# Designing a nanobody against the copper chaperone PCu(A)C

This site on the copper chaperone PCu(A)C, from Pseudomonadota, poses a problem of mixed chemistry. Methionine-rich strands and loops bearing leucine and proline lie among polar and basic side chains, so a binder has to cover greasy surface without stranding groups that would otherwise face water. All structures and binding effects described here were computed, and none was measured in an experiment.

Target sequence: MRRFLFGLTALTMASGPALAGTISAGDGWFRALPGDLPAAGYVVLRNSGKTAVALTGAQSSACPTLMLHMTHQMDGMMHMMEVPKVEIAPGATLNLAPGGYHLMCMKPTLKPGTTVPVNLTFSDGTSLAVNFAVRNAQGK

Starting nanobody: QVQLQESGGGLVQAGGSLRLSCAASGNISSDMLMGWYRQAPGKEREFVAAISGSGGTSYADSVKGRFTISRDNAKNTVYLQMNSLKPEDTAVYYCASIDNYYWGQGTQVTVSS

Co-folded model of the target and the binder:
């Protein structure tokens, strides 16, 4: 009697935009440096609704602390500061990008070439799981 | 606006040392992540070292133990001390504000065998 060979089924994950209420997200990414220096995270969020919704927080198992930060240019000086929330106006896009709002992952366990889930939380009580690609120090 | 200016490059024999400096013309907040990248001819720019506002450091494996990054907030300057230099360290070295897209013009380091 021949043993049945178990077929290995590859599960491909769809990479379409994630949705929570009226908020949709594009692809996210972190810049991971060697060692345990903080990792900045970036994502584009769109509010297709008719009311403002604020991004209020983020969590990931790869980040013991994951904070919402703003880089602010005032009087020719660049500052980074933690912010409690970022409002997304109706119909608006919030671009978490270098030089502006971003996530900051403290003591990261991020390995370049991998993907990590980040749970984004919003002022309307919804949350959104978004996959973040982990890029190397060169942003690749 | 912030401008970064590297200095201290030059020609040095293998096993020698150089100290690179990166002076900022604008104010750089101590909470900015600063670093050095390098680019050899015909190669992509690669990470060398970084220093956080809290003084934590990170190094590429190829330079760990030989290079030391530091910062002097009073002088608004970041340094790269390069010891035990090898011919493969030959490159243009760039200072950067890593997550804010500010780059210097670069300084040439040439290590002769």
């Amino acid at each position: 009697m021949r043993r049945f060979l178990f077929g290995l089924t590859a599960l491909t994950m769809a990479s379409g935009p994630a949705l929570a209420g009226t908020i949709s997200a594009g692809d996210g990414w972190f810049r991971a440096l060697p060692g345990d220096l903080p990792a900045a995270g970036y994502v584009v969020l769109r509010n297709s609704g008719k009311t403002a919704v604020a991004l209020t927080g983020a969590q990931s198992s790869a980040c013991p602390t994951l904070m919402l930060h703003m880089t602010h240019q005032m009087d020719g000086m660049m500052h980074m500061m933690e912010v409690p929330k970022v409002e997304i106006a109706p119909g608006a896009t919030l671009n978490l990008a270098p030089g502006g709002y971003h996530l900051m992952c403290m003591k990261p366990t991020l390995k370049p070439g991998t993907t990590v889930p980040v749970n984004l939380t919003f002022s309307d009580g919804t949350s959104l799981a978004v996959n973040f690609a982990v890029r190397n120090a060169q942003g690749k | 606006q912030v401008q970064l200016q590297e200095s201290g490059g030059g020609l040095v024999q293998a096993g020698g040392s150089l100290r690179l400096s990166c002076a900022a013309s604008g104010n750089i907040s101590s909470d900015m992540l600063m670093g050095w990248y390098r680019q050899a001819p015909g190669k992509e720019r690669e990470f060398v070292a970084a220093i956080s506002g809290s003084g934590g450091t990170s190094y590429a494996d190829s330079v760990k133990g030989r290079f030391t990054i530091s910062r002097d907030n009073a002088k608004n300057t970041v340094y790269l001390q390069m010891n035990s230099l090898k011919p493969e360290d030959t490159a243009v070295y760039y200072c950067a504000s890593i997550d804010n897209y500010y780059w210097g013009q670069g300084t040439q380091v040439t290590v002769s065998s």

Residues are numbered sequentially along each chain, not by an antibody scheme. Each mutant was made from, and compared with, the working design, meaning the best one up to that point.

1. Ser29Tyr/Asp99Gly underperformed the starting design by a wide margin in silico. In CDR1, Ser29 had rested against target His79, while Asp99 in CDR3 had hydrogen-bonded to target Tyr42. The mutant could not be placed reliably, so neither replacement could be singled out.

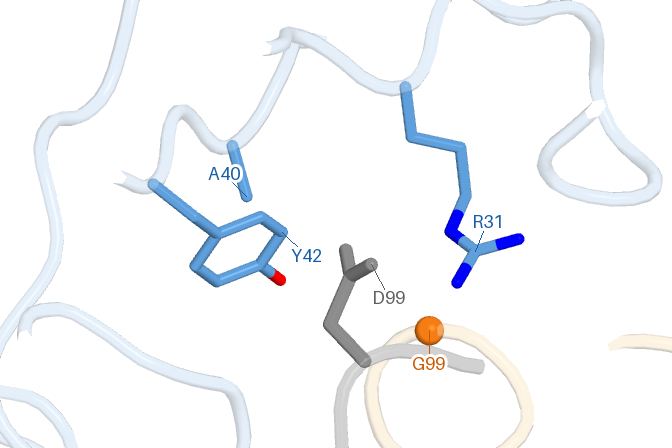
Asp99Gly laid onto the earlier pose near target Arg31, Ala40 and Tyr42, with the old side chain gray, the new orange and target residues blue. Dashes in these pictures mark polar contacts in a single prediction; some don't hold up in repeat predictions, and the text doesn't count them.

2. Ser29Asn/Asp99Ser was predicted to destabilize the complex severely. Both positions stayed polar, yet no dependable binding mode emerged. Polarity alone apparently could not substitute for the original contacts with target His79 and Tyr42.

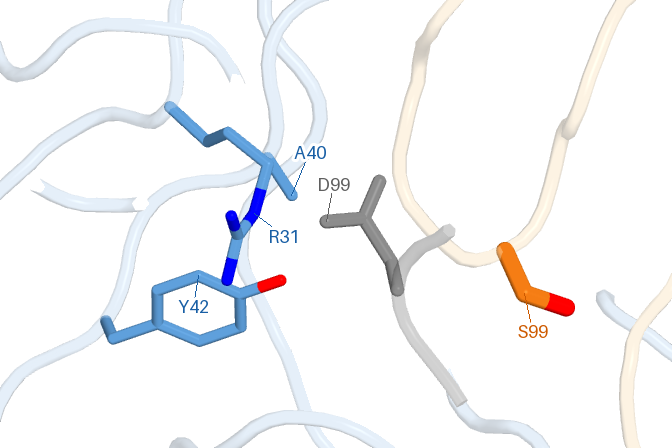
Asp99Ser beside target Arg31, Ala40 and Tyr42.

3. With Asp99Gly/Tyr102Gly, the modelled interaction became much weaker. Binder Gly99 bonded to target Tyr42 through the backbone, while position 102 lost its glancing contact with target Met78. New contacts elsewhere did not compensate, perhaps because two glycines left CDR3 too flexible.

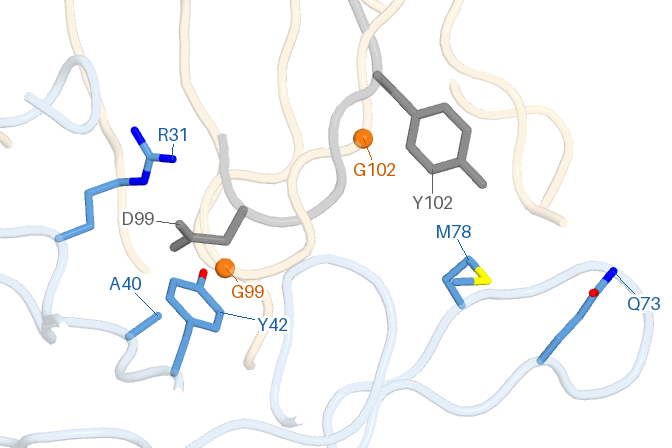
Asp99Gly/Tyr102Gly with target Arg31, Tyr42, Gln73 and Met78.

4. Ser58Trp/Tyr102Trp underperformed heavily in silico. Ser58 in CDR2 had hydrogen-bonded to the backbone of target Pro34 and lain against target Leu37, whereas Tyr102 had only grazed target Met78. One or both indoles may have been too bulky, but there was no trustworthy structure to inspect.

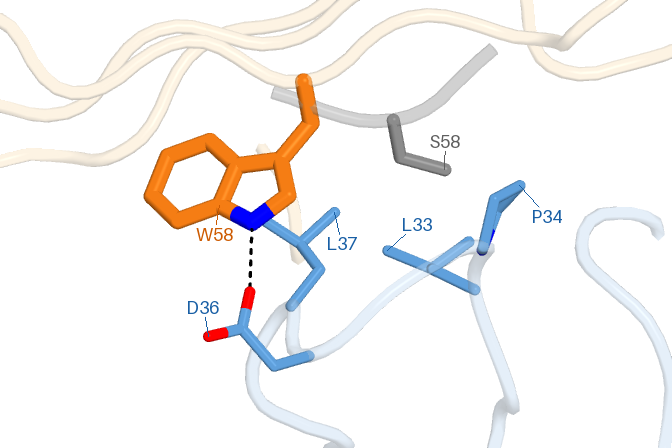
Ser58Trp near target Leu33, Pro34, Asp36 and Leu37.

5. Asn27Tyr/Met32Phe was predicted to stabilize the complex and became the working design. In CDR1, Tyr27 kept the contact with target Met77 and added a main-chain hydrogen bond to target Met78. Where Met32 had reached only target Met78, Phe32 also covered target Thr71, His79 and Met80. Fuller coverage of these strands plausibly helped, although the replacements were not separated here.

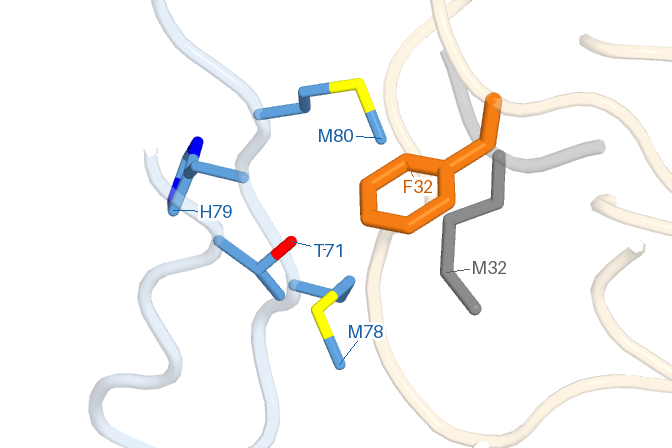
Met32Phe among target Thr71, Met78, His79 and Met80.

6. Ser58Leu/Asn100Tyr made the modelled interaction far weaker. It removed the serine that bonded to target Pro34 and the CDR3 asparagine that bonded to target Arg31. Larger, greasier side chains may have fitted poorly, though the mutant's placement was too uncertain to tell.

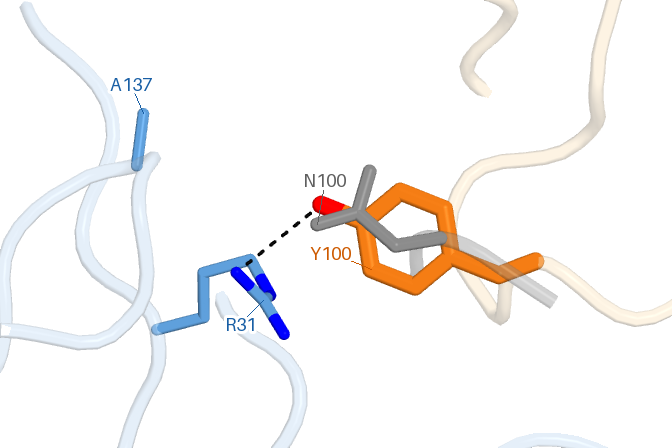
Asn100Tyr near target Arg31 and Ala137.

7. Ser58Gly/Tyr102Met outperformed the working design in silico and was carried forward. Gly58 gave up the hydrogen bond and merely brushed target Pro34 and Leu37, while Met102 lay against target Met78 as the tyrosine had. Binder Val2 gained contacts with target Gln73 and Gly76, and binder Leu33 met target Leu33. I suspect that the slimmer pair let the nanobody settle more closely.

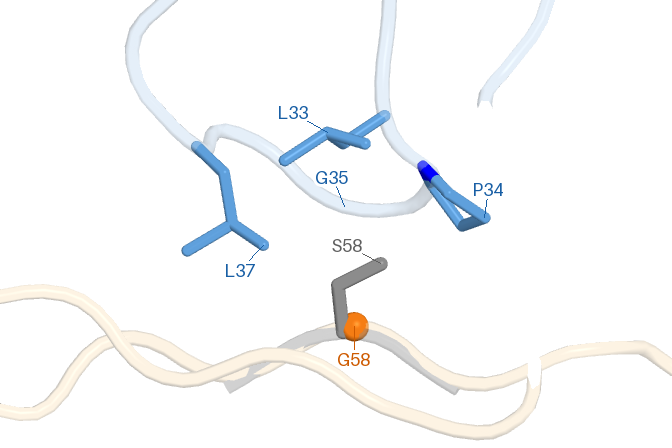
Ser58Gly beside target Leu33, Pro34, Gly35 and Leu37.

8. Tyr101Glu strengthened the modelled interaction and joined the working design. This CDR3 tyrosine had hydrogen-bonded to target Arg31; glutamate formed a salt bridge instead and kept the contact with target Pro98. Charge complementarity was the likely benefit. Nearby, binder Asp99 switched to a backbone hydrogen bond with target Tyr42.

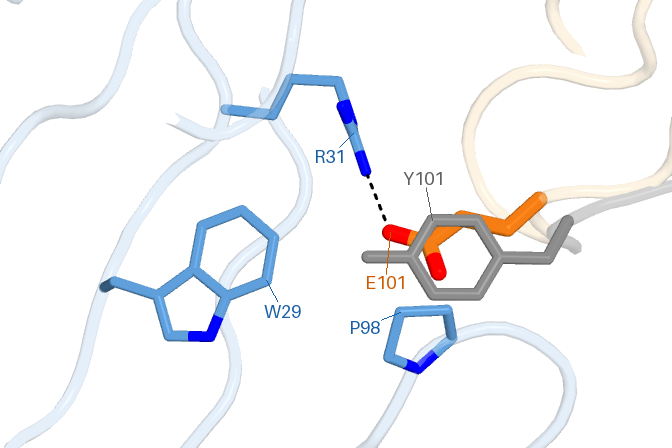
Tyr101Glu with target Trp29, Arg31 and Pro98.

9. Asn100Leu/Glu101Gly was predicted to destabilize the complex. Asn100 had by now been hydrogen-bonding to target Thr71 and nestling against target Met78 and Gly99, all of which leucine only skimmed. Gly101 lost the salt bridge to target Arg31. Either loss could have accounted for the decline.

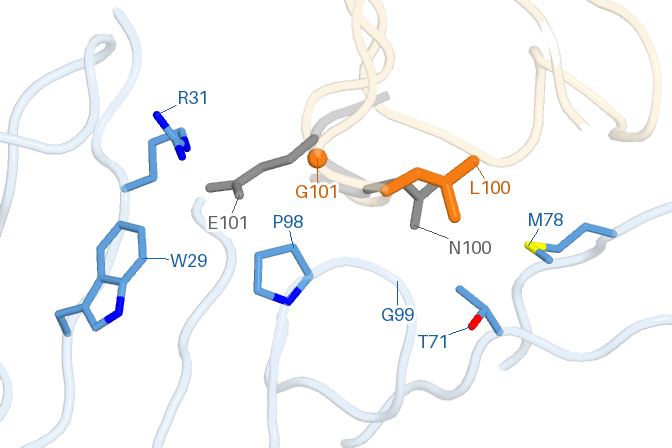
Asn100Leu/Glu101Gly among target Arg31, Thr71, Met78, Pro98 and Gly99.

10. Tyr27Leu left the modelled interaction essentially unchanged, and tyrosine was retained. Leucine lost the main-chain bonds to target Gly76 and Met78 and most of the packing. However, binder Gly26 and Ile28 took up backbone bonds with target Met78, suggesting that CDR1 could pair with this strand in more than one way.

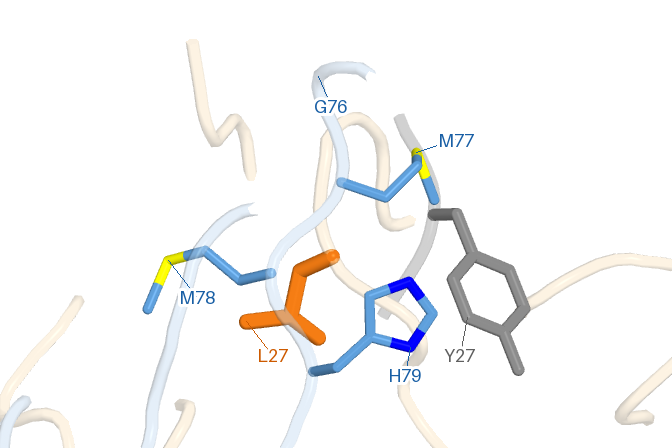
Tyr27Leu alongside target Gly76, Met77, Met78 and His79.

11. Gly56Leu/Glu101Asp performed about as well as the working design in silico and was not adopted. In CDR2, Gly56 had scarcely reached target Leu37, whereas Leu56 leaned on target Asp36. The shorter Asp101 made no salt bridge to target Arg31. Either negative charge nearby sufficed, or the leucine contact offset the loss.

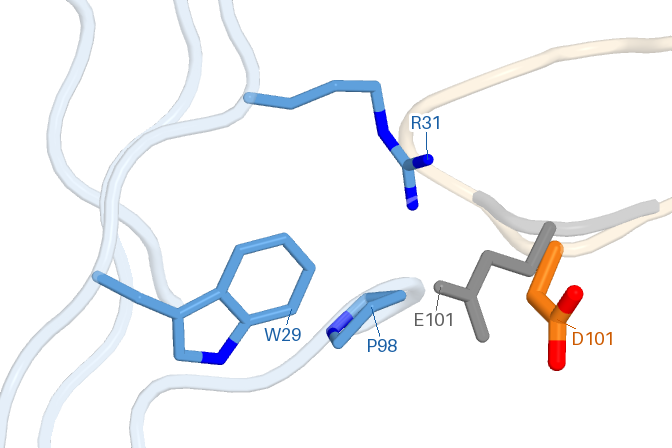
Glu101Asp near target Trp29, Arg31 and Pro98.

12. Gly58Tyr was predicted to destabilize the complex greatly. Tyrosine made fuller contact with target Pro34 than glycine had, but binder Asp99 lost its main-chain bond to target Gly99. Bulk here probably shifted the nanobody's seating, which would also fit the earlier tryptophan and leucine mutants.

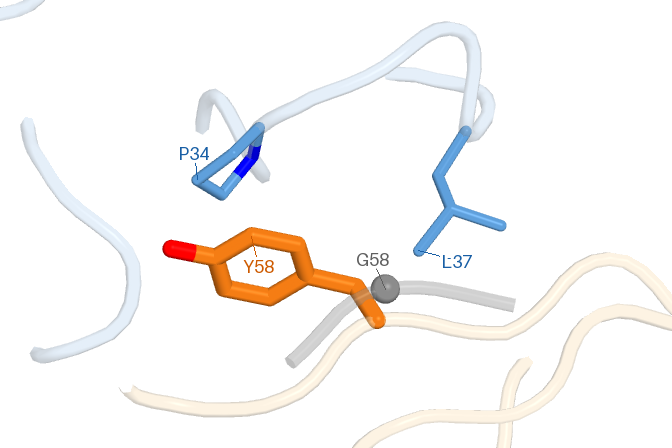
Gly58Tyr beside target Pro34 and Leu37.

13. Ile28Val/Leu33Phe underperformed in silico. Val28 traded packing against target Met78 for a backbone bond to it and contacts with its neighbours. Phe33 kept target Leu33 and Pro38 but exchanged target Leu37 for Met104. Binder Val2 and Tyr27 lost hydrogen bonds, so the rearrangement may have cost more than it returned.

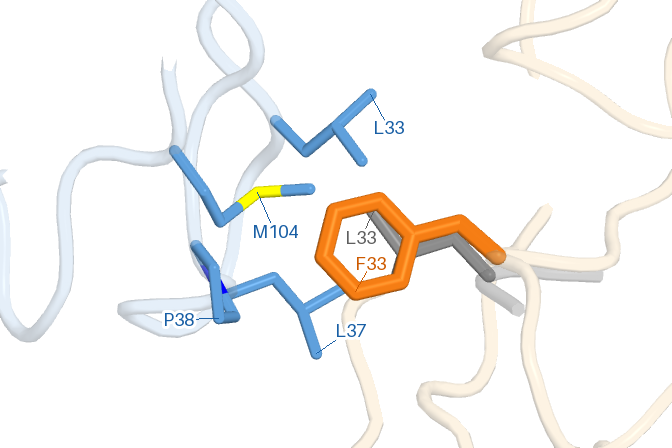
Leu33Phe among target Leu33, Leu37, Pro38 and Met104.

14. With Ser29Tyr/Glu101Tyr, the modelled interaction got weaker. Ser29 had shared a main-chain bond with target Met78, whereas Tyr29 found no lasting partner. Tyr101 still touched target Pro98 but lacked the salt bridge. Reversing the eighth mutant's gain probably explained at least part of the drop.

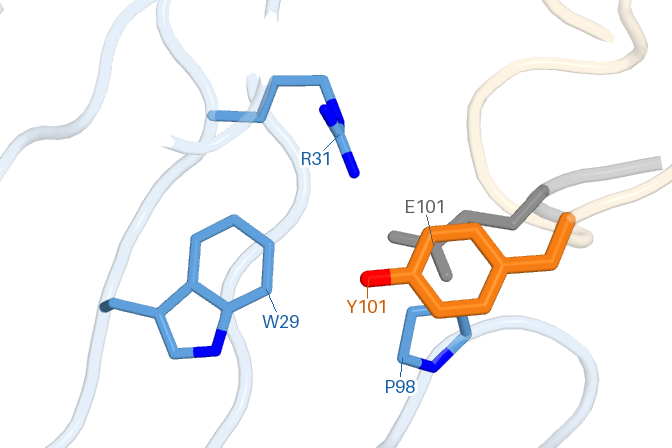
Glu101Tyr with target Trp29, Arg31 and Pro98.

15. Tyr27Asn/Leu33Ile was predicted to be roughly neutral and was not kept. Asn27 lost contact with target His79 but preserved the backbone bonds to target Gly76 and Met78, while Ile33 let go of target Leu37. The ring at position 27 thus looked dispensable, pointing indirectly to Phe32 as the useful half of the fifth mutant.

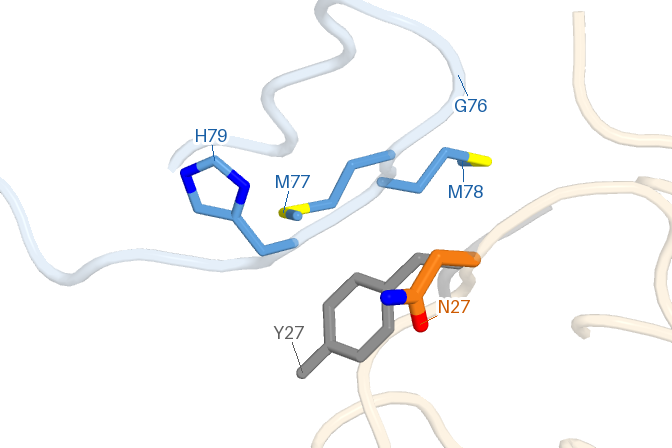
Tyr27Asn alongside target Gly76, Met77, Met78 and His79.

16. Leu33Ile alone roughly matched the working design in silico, so leucine stayed. Isoleucine held target Leu33 and Pro38 without reaching target Leu37, and binder Ile98 gained contact with target Arg31. This hydrophobic patch seemed to accept either isomer.

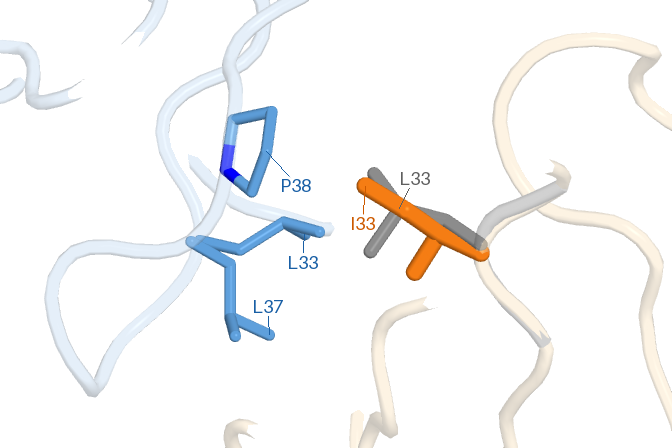
Leu33Ile near target Leu33, Leu37 and Pro38.

17. Glu101Arg weakened the modelled interaction. Arginine hydrogen-bonded to the backbone of target Pro98, but the salt bridge to target Arg31 was gone. Putting a positive charge near that arginine presumably turned attraction into repulsion.

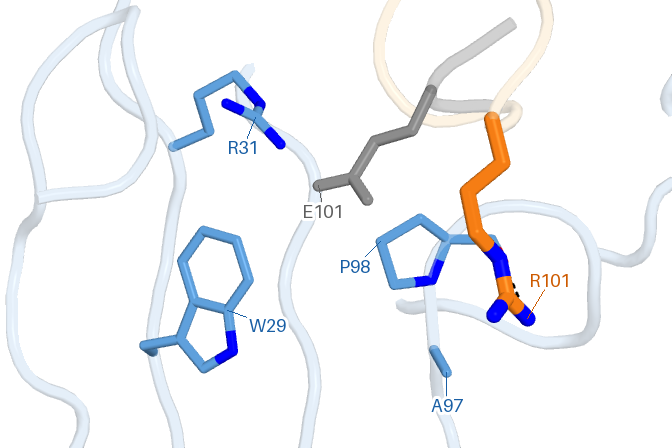
Glu101Arg with target Trp29, Arg31, Ala97 and Pro98.

18. Phe32Ile/Tyr59Phe made little difference to predicted stability and was not adopted. Ile32 retained target Met78 and Met80 while giving up target Thr71 and His79, and binder Ser29 gained a bond to the backbone of target Met80. Either ring at CDR2 position 59 only grazed target Pro34. Covering both methionines may therefore have mattered more than aromaticity at position 32.

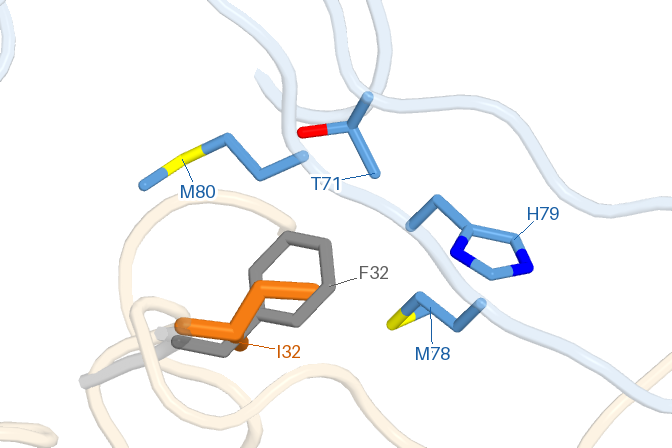
Phe32Ile among target Thr71, Met78, His79 and Met80.

The best design overall was the eighth mutant, carrying Asn27Tyr/Met32Phe/Ser58Gly/Tyr101Glu/Tyr102Met. It far outperformed the starting nanobody in silico, and its interface was modelled with confidence.

Final nanobody: QVQLQESGGGLVQAGGSLRLSCAASGYISSDFLMGWYRQAPGKEREFVAAISGSGGTGYADSVKGRFTISRDNAKNTVYLQMNSLKPEDTAVYYCASIDNEMWGQGTQVTVSS

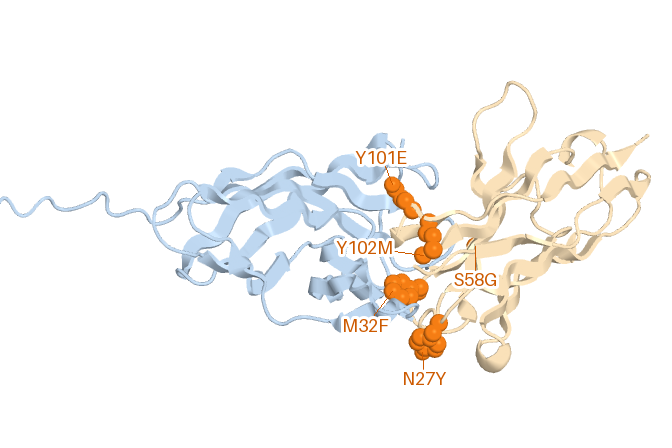
The final complex, with the target pale blue, the binder pale orange and side chains that differ from the start as orange spheres.

For this target, the predictions favored a CDR1 that paired its backbone with target Gly76 and Met78, with considerable freedom in the side chain at binder position 27. They favored a hydrophobic residue at position 32, phenylalanine or isoleucine, spanning target Met78 and Met80, and leucine or isoleucine at position 33 against target Leu33 and Pro38. Position 58 did best when small.

In CDR3, the models preferred an acidic residue at position 101 near target Arg31, with the clearest evidence for glutamate. They also supported keeping Asp99 by target Tyr42, Asn100 by target Thr71 and Met102 on target Met78, although these positions were only changed in pairs. Framework Tyr37 and Phe47 contacted target Ala137, and Glu44 formed a salt bridge with target Lys140, but none was varied.

The clearest things to avoid in the predictions were bulk at binder position 58 and positive charge at 101. Paired replacements also argued for caution in adding glycines to CDR3, replacing Ser29 or putting an aromatic ring at position 33.